# Fitting a minibinder to a MaoC family dehydratase

This site on an actinomycete MaoC family dehydratase poses a mixed chemical problem. An exposed strand edge offers backbone hydrogen bonds, neighbouring helices present nonpolar side chains, and charged groups lie around the rim. A binder must cover the oily surface without stranding polar groups away from water.

Target sequence: MTDILDLRFGATLPTVVLPAVSAEKMKTMAALLSDSNPIHFDVNAVRALGMGERPVNQGPTNMAYVMNYLGEVFGSVNDVRKLSVRFVGNVCAGDILEVSGTVDEVDVDLCTLTIQLRIQGGPLALTARASVTRRAVTQ

Starting binder, 73 residues: GVLSEIFKGDLTLILNPEDFDDLSDDEKKFNRAAKKIQLLVIPIIDSSDEEVLKNIEDYKRRLDDWTDQIAAL

Co-folded model of the target and the binder:
Amino acid sequence: MTDILDLRFGATLPTVVLPAVSAEKMKTMAALLSDSNPIHFDVNAVRALGMGERPVNQGPTNMAYVMNYLGEVFGSVNDVRKLSVRFVGNVCAGDILEVSGTVDEVDVDLCTLTIQLRIQGGPLALTARASVTRRAVTQ
Amino acid sequence: GVLSEIFKGDLTLILNPEDFDDLSDDEKKFNRAAKKIQLLVIPIIDSSDEEVLKNIEDYKRRLDDWTDQIAAL
């Protein structure tokens, strides 16, 4: 069923809506990654830097959303070879995110995709380029 | 490390390389970053807030294991 995703040039990949970004997980993530940047858990630091009123999500977590999306679409991240990411905006606690993608190039062995992480109804937070191993369509 | 800071601009992760030994030093760093995300970050985002708190010691063990794996490379 979903394991026969046709990676053809110009194809649109499914859109996935993620649960709201958890401020609690941001605190846990900061502790586990030894990331002392206070914008991940201290609203005063966020405000002082002019970044709004809510904690800012970690970059690695934003990349993980894209990796999970690719795993969901293709059944495993084992097919993904390379992921290039451009951070274009912040994701904050409480944001509801959408991940979407399109097929840009199709070679014999690899496909190139463009992936977007967007705040629902809002701006783009991240764009990514992924190369994935082509799956056999059937057979 | 590389994943402990906010990046402004481009970042590359290398997942599932065909031949790890053929990777440059920078590419090996990108591969380690990808493995760290898969091992530590993804399990947290895949869990409920309550499950993360309940399993905090397991996440600490995964970090220790990852650190040992990097030291062996």

The starting binder pairs its strand with target R81–V85, lays its second helix across target P60–N68, and reaches target T28 and L32 with its third helix. Every structure and outcome here reflects a computer model's view of the interface, not a laboratory measurement. All substitutions are in the binder. They come in groups, so individual effects remain inferences.

## Trial 1

Problem: Binder I6 has no steady contact, L13 packs against target M63 and L83, and I42 against target A64 and M67. Is the I6→T + L13→Y + I42→L variant predicted to hold onto the target as well as before?

Solution: No, its predicted hold is far weaker. Binder Y13 loses both the packing and the backbone hydrogen bond to target L83, L42 keeps only target A64, and T6 makes no steady contact. Tyrosine may be too bulky for the paired strand.

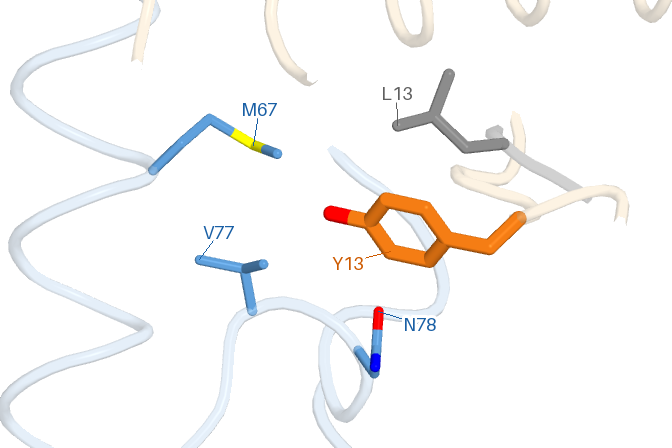
L13→Y near target M67, V77 and N78, with the old binder laid onto the new pose, the old side chain gray, the new one orange and target residues blue. These views use one predicted model apiece and draw its polar contacts as dashes; the description keeps to bonds found in a majority of the models.

## Trial 2

Problem: Binder D10 forms a salt bridge with target R86, L15 lies against target M67 and V80, and I45 against target A64 and Y65. Does D10→L + L15→E + I45→K impair predicted binding?

Solution: Yes, severely, and the model cannot place the variant with confidence. Putting charges at two nonpolar contacts is a plausible cause, since burying a charge strips it of water.

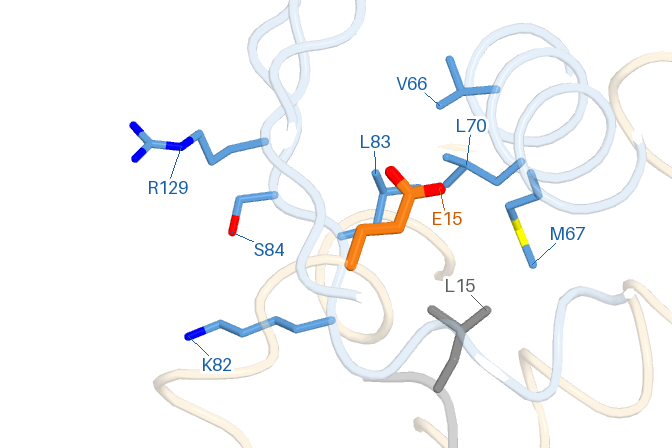
L15→E near target M67, K82 and L83, with the variant laid onto the earlier pose.

## Trial 3

Problem: Binder F7 rests on target F87, I14 grazes target R81, and I45 meets target A64 and Y65. Is any binding benefit predicted from F7→M + I14→V + I45→L?

Solution: None. It is a large liability, with no reliable pose. Losing the aromatic ring may matter, but there are no trustworthy contacts to check.

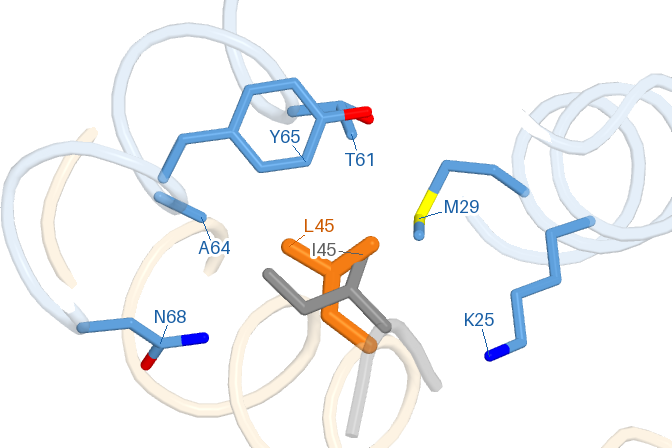
I45→L among target T61, A64 and Y65.

## Trial 4

Problem: Binder I6 has no regular partner, F7 touches target F87, and D10 pairs with target R86. Does I6→K + F7→Y + D10→S undermine the running best's predicted binding?

Solution: No, it keeps pace, though it is not adopted. Binder K6 stays unengaged, Y7 only brushes target F87, and S10 gives up the salt bridge. That bridge appears dispensable, and another aromatic seems acceptable at position 7.

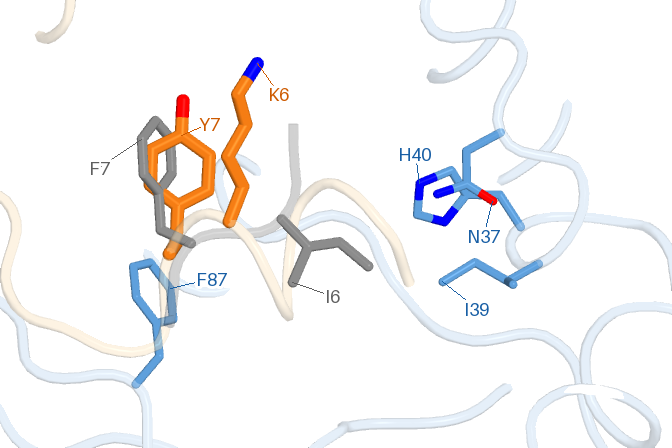
F7→Y + I6→K near target I39, H40 and F87.

## Trial 5

Problem: Binder L13 contacts target M63 and L83, E18 pairs with target R81, and I45 contacts target A64 and Y65. Is the L13→I + E18→R + I45→L variant expected to hold on as well as before?

Solution: Yes, about as well, and the running best stays. Binder I13 preserves the strand pairing and L45 adds target T61, while R18 brings a like charge near target R81. Similar-sized aliphatic swaps seem tolerated here, which points to the other substitutions in trial 3.

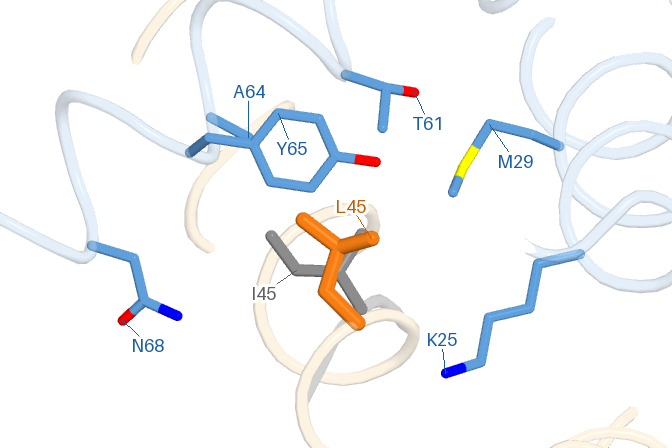
I45→L with target K25, T61, A64 and Y65.

## Trial 6

Problem: Binder I14 skims target R81, Q38 lies on target M67, and D49 hydrogen-bonds to target S22 and forms a salt bridge with target K25. Does I14→V + Q38→E + D49→K impair modelled binding?

Solution: Yes, greatly, and no dependable pose emerges. Binder K49 might repel target K25, and E38 would put a charge beside nonpolar surface. I14→V, shared with trial 3, is also a suspect.

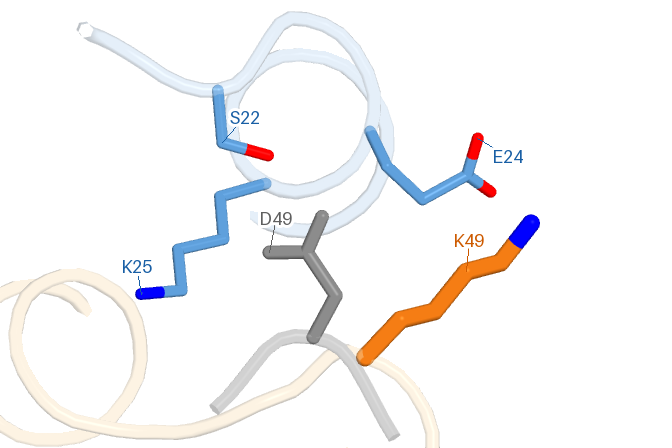
D49→K near target S22, E24 and K25, with the variant laid onto the earlier pose.

## Trial 7

Problem: Binder S4 has no steady contact, while L11 and L13 both meet target M63 and pair with the target strand. Does S4→M + L11→Y + L13→W bring any predicted benefit?

Solution: None; it is a liability. Binder M4 grazes target D35 and Y11 reaches target F87, but W13 loses packing on target L83. Binder N16 also drops its hydrogen bonds to the backbone of target V77 and N78. Large rings may crowd the strand.

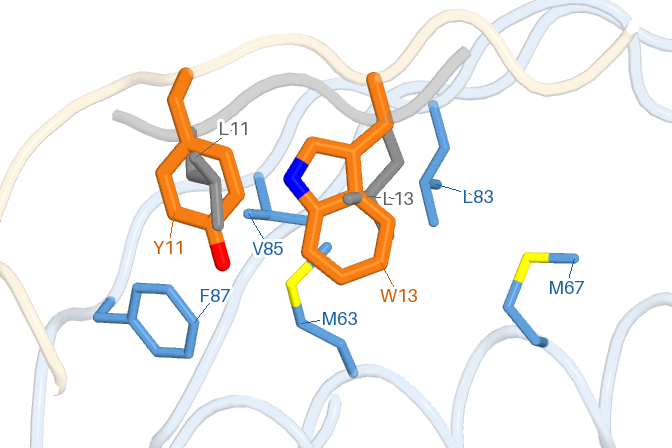
L13→W + L11→Y beside target M63, L83, V85 and F87.

## Trial 8

Problem: Binder F7 contacts target F87, L13 target M63 and L83, and I45 target A64 and Y65. Does F7→N + L13→R + I45→V undermine the computed binding?

Solution: Yes, it does, and the pose shifts. Binder N7 disengages, R13 approaches the like-charged target R81, and V45 loses target A64. Binder L11 also loses its backbone bond to target V85. Reduced nonpolar packing probably loosens the strand.

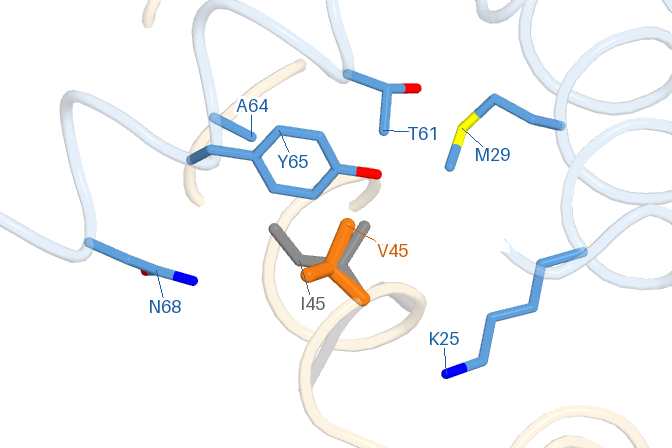
I45→V near target K25, A64 and Y65.

## Trial 9

Problem: Binder G9 lightly touches target V85–F87, Q38 rests on target M67, and I56 grazes target T28 and L32. Is the G9→D + Q38→M + I56→F variant predicted to hold on as well as before?

Solution: Yes, and far better; it becomes the running best. Binder D9 extends the backbone pairing to target F87, M38 spreads over target P60, M63, A64 and M67, and F56 settles against target A31 and L32. Flexible, nonpolar methionine plausibly suits this oily patch better than an amide, though all three substitutions may contribute.

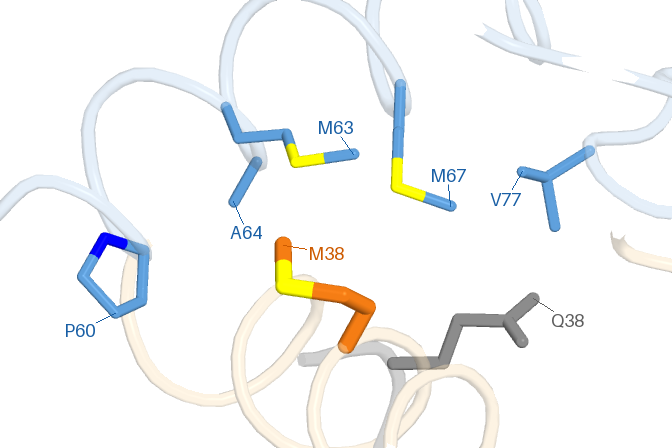
Q38→M against target P60, M63, A64 and M67.

## Trial 10

Problem: Binder F7 now covers target G59, P60, M63 and F87, M38 covers the adjoining patch, and L63 meets target L32 and L33. Does F7→V + M38→R + L63→Y impair predicted binding?

Solution: Yes, badly. Binder V7 loses steady contact, R38 trades its packing for a hydrogen bond to target N78, and Y63 keeps only target L32. A polar bond apparently cannot repay so much lost packing.

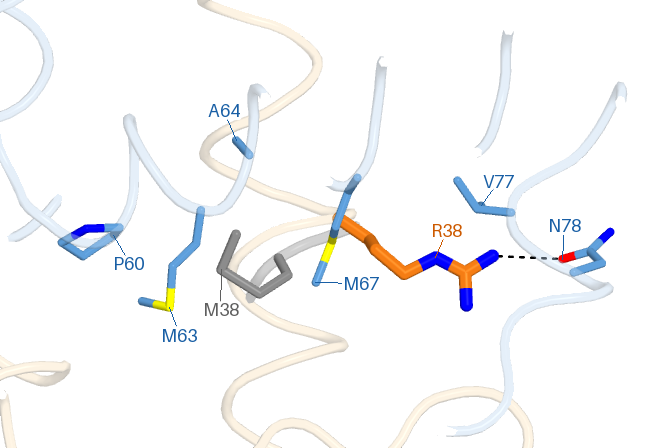
M38→R near target M63, M67 and N78.

## Trial 11

Problem: Binder F7 sits between target P60 and F87, L15 lies along target V80–K82, and D64 hydrogen-bonds to target S34. Is any benefit expected from F7→L + L15→V + D64→Y?

Solution: None; the cost is large. Binder L7 only grazes target D35 and P60, and Y64 has no steady partner, while V15 keeps its backbone bond to target R81. Leucine may be a poor stand-in for the ring, and the lost hydrogen bond could add to the cost.

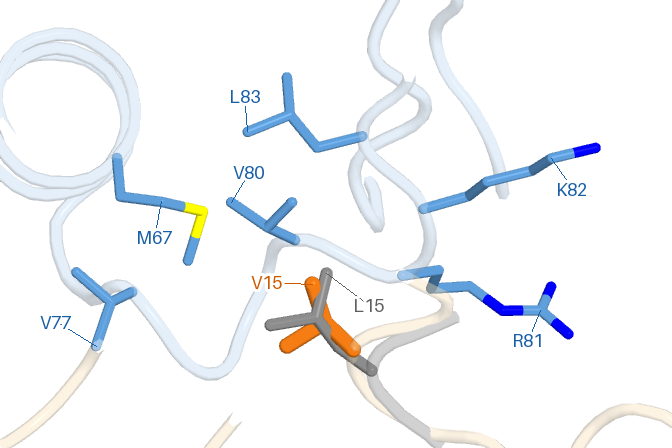
L15→V beside target M67, V80 and R81.

## Trial 12

Problem: Binder D10 pairs with target R86, F56 contacts target A31 and L32, and R61 has no steady partner. Does D10→S + F56→I + R61→K undermine the predicted binding?

Solution: No, it keeps pace without replacing the running best. Binder S10 drops the salt bridge, I56 retains target L32, and K61 stays free. Since isoleucine returns without evident cost, trial 9's gain probably owes more to D9, M38 or both.

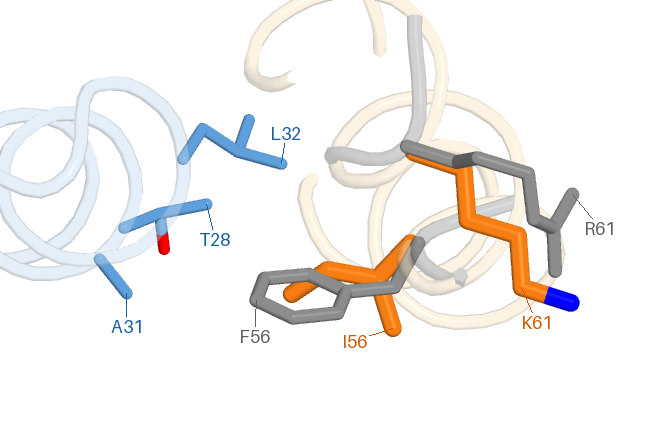
F56→I + R61→K near target T28, A31 and L32.

## Trial 13

Problem: Binder F7 spans target G59, P60, M63 and F87, L15 follows target V80–K82, and I45 touches target A64 and Y65. Does the F7→T + L15→Y + I45→M variant hold on as well in the model?

Solution: No, far less well. Binder T7 loses target M63, Y15 picks up target M67, and M45 trades target A64 for M29 and T61. Binder D9 loses its backbone bond to target F87, suggesting that F7 helps seat this loop.

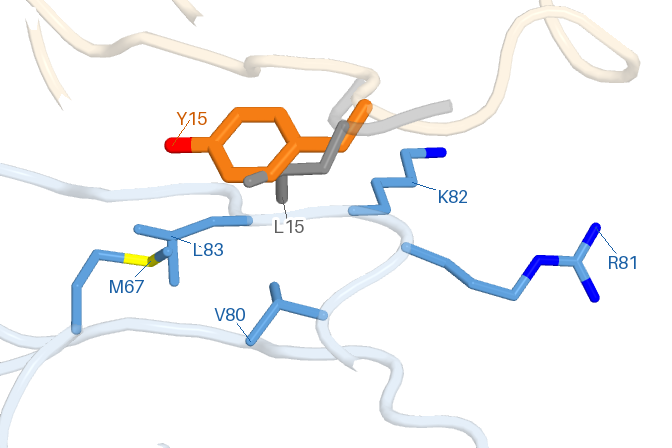
L15→Y beside target M67, V80 and R81.

## Trial 14

Problem: Binder K8 brushes target F87, N16 brushes target R81, and M38 covers target P60, M63, A64 and M67. Does K8→S + N16→P + M38→Q impair computed binding?

Solution: Yes, greatly. Binder Q38 hydrogen-bonds to the backbone of target P60 but packs only against target M63 and M67, while S8 and P16 remain marginal. This supports a role for methionine, although proline could also strain the loop.

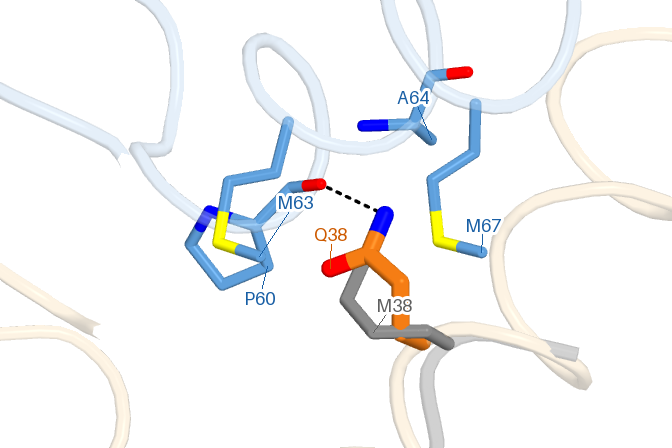
M38→Q against target P60, M63, A64 and M67.

## Trial 15

Problem: Binder D10 pairs with target R86, L11 contacts target M63, and I14 contacts target K82. Is any benefit predicted from D10→V + L11→I + I14→Q?

Solution: No benefit, no harm, and the running best stands. Binder V10 leans on target R86, I11 adds target F87 while keeping its backbone bond to target V85, and Q14 still meets target K82. Preserved strand pairing may explain the tolerance.

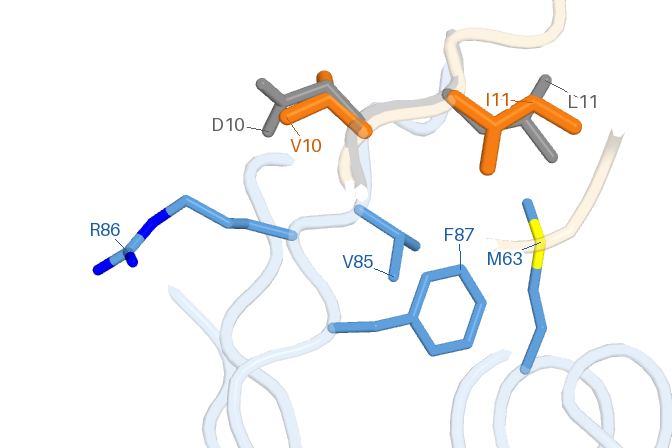
L11→I + D10→V beside target M63, V85, R86 and F87.

## Trial 16

Problem: Binder G1 grazes target D35, K8 grazes target F87, and P43 has no steady contact. Does G1→S + K8→S + P43→K undermine the running best's predicted binding?

Solution: No, it builds on it and becomes the running best. The new side chains make little contact, so they do not directly explain the gain. Elsewhere, binder S4 bonds to target D35, V41 gains target P60, and I44 gains target M29. Removing proline may let the second helix settle better.

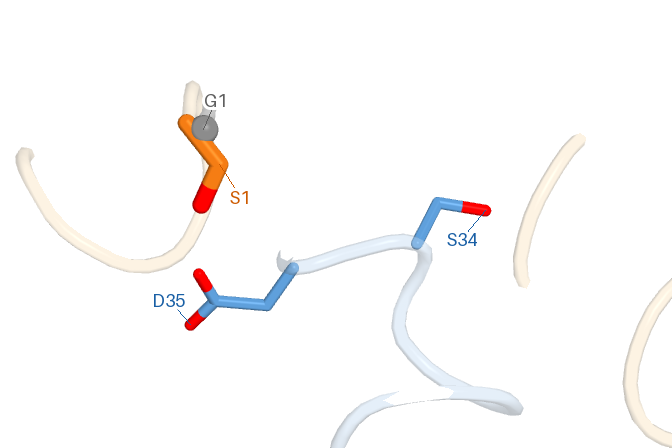
G1→S near target S34 and D35.

## Trial 17

Problem: Binder L13 contacts target M63, F56 target T28, A31 and L32, and L63 target L32 and L33. Is the L13→F + F56→Y + L63→M variant expected to hold on as well as before?

Solution: No, it holds on less well. Binder F13 adds target M67, but Y56 loses target T28 and binder M63 loses target L32. Another ring at position 13 may fit poorly, or the thinner third-helix packing may be responsible.

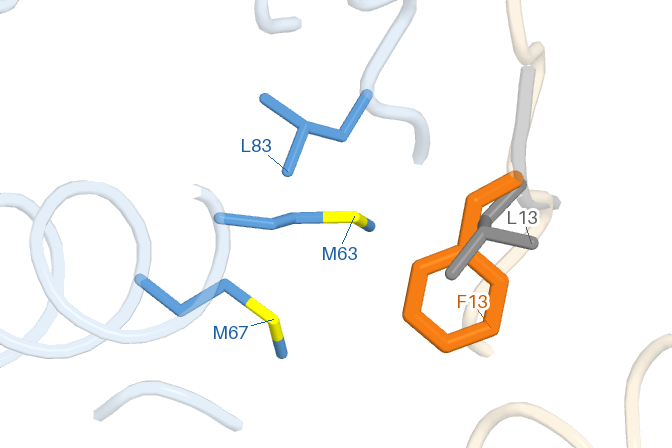
L13→F beside target M63, M67 and L83.

## Trial 18

Problem: Binder L11 contacts target M63, I42 target A64 and M67, and K60 hydrogen-bonds to target S34. Does L11→F + I42→N + K60→E impair predicted binding?

Solution: Yes, it is impaired. Binder F11 keeps the same partners, N42 exchanges packing for hydrogen bonding with target N68, and E60 loses the bond to target S34. Binder M38 also leaves target M67, so reduced nonpolar cover is a likely contributor.

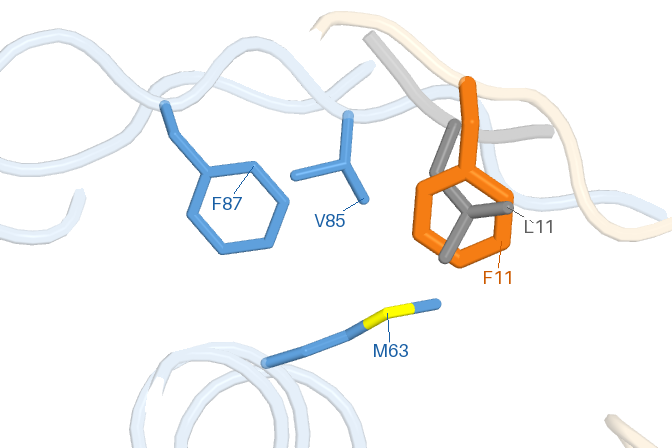
L11→F beside target M63, V85 and F87.

## What the predictions favor

The overall best comes from trial 16 and carries G1→S + K8→S + G9→D + Q38→M + P43→K + I56→F. Its predicted binding is far better than the start's, with a confidently modelled interface.

Final binder: SVLSEIFSDDLTLILNPEDFDDLSDDEKKFNRAAKKIMLLVIKIIDSSDEEVLKNFEDYKRRLDDWTDQIAAL

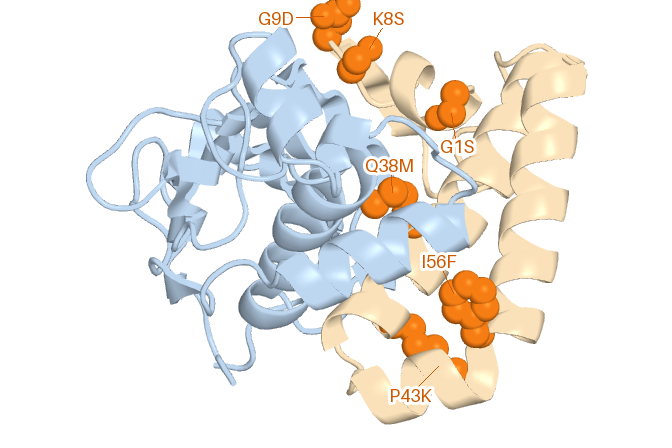
The final complex, with the target pale blue, the binder pale orange and side chains that differ from the start as orange spheres.

The predictions favor continuous backbone pairing from binder positions 9, 11, 13 and 15 to target F87, V85, L83 and R81. Leucine or isoleucine suits 11 and 13, and leucine suits 15. Position 7 favors an aromatic, with phenylalanine bridging target P60 and F87.

Over the target's nonpolar helix, they favor methionine at binder 38, isoleucine at 42, and isoleucine or leucine at 45, in a helix without proline at 43. Nonpolar residues at binder 56 and 63 cover target L32. At the rim, the best design keeps binder D49 by target K25 and binder K60 and D64 by target S34, whereas the salt bridge to target R86 appears optional.

With the caveat that no substitution is tested alone, the predictions argue against rings at binder 11 and 13, non-aromatic residues at 7, and polar or charged side chains in place of the central nonpolar packing.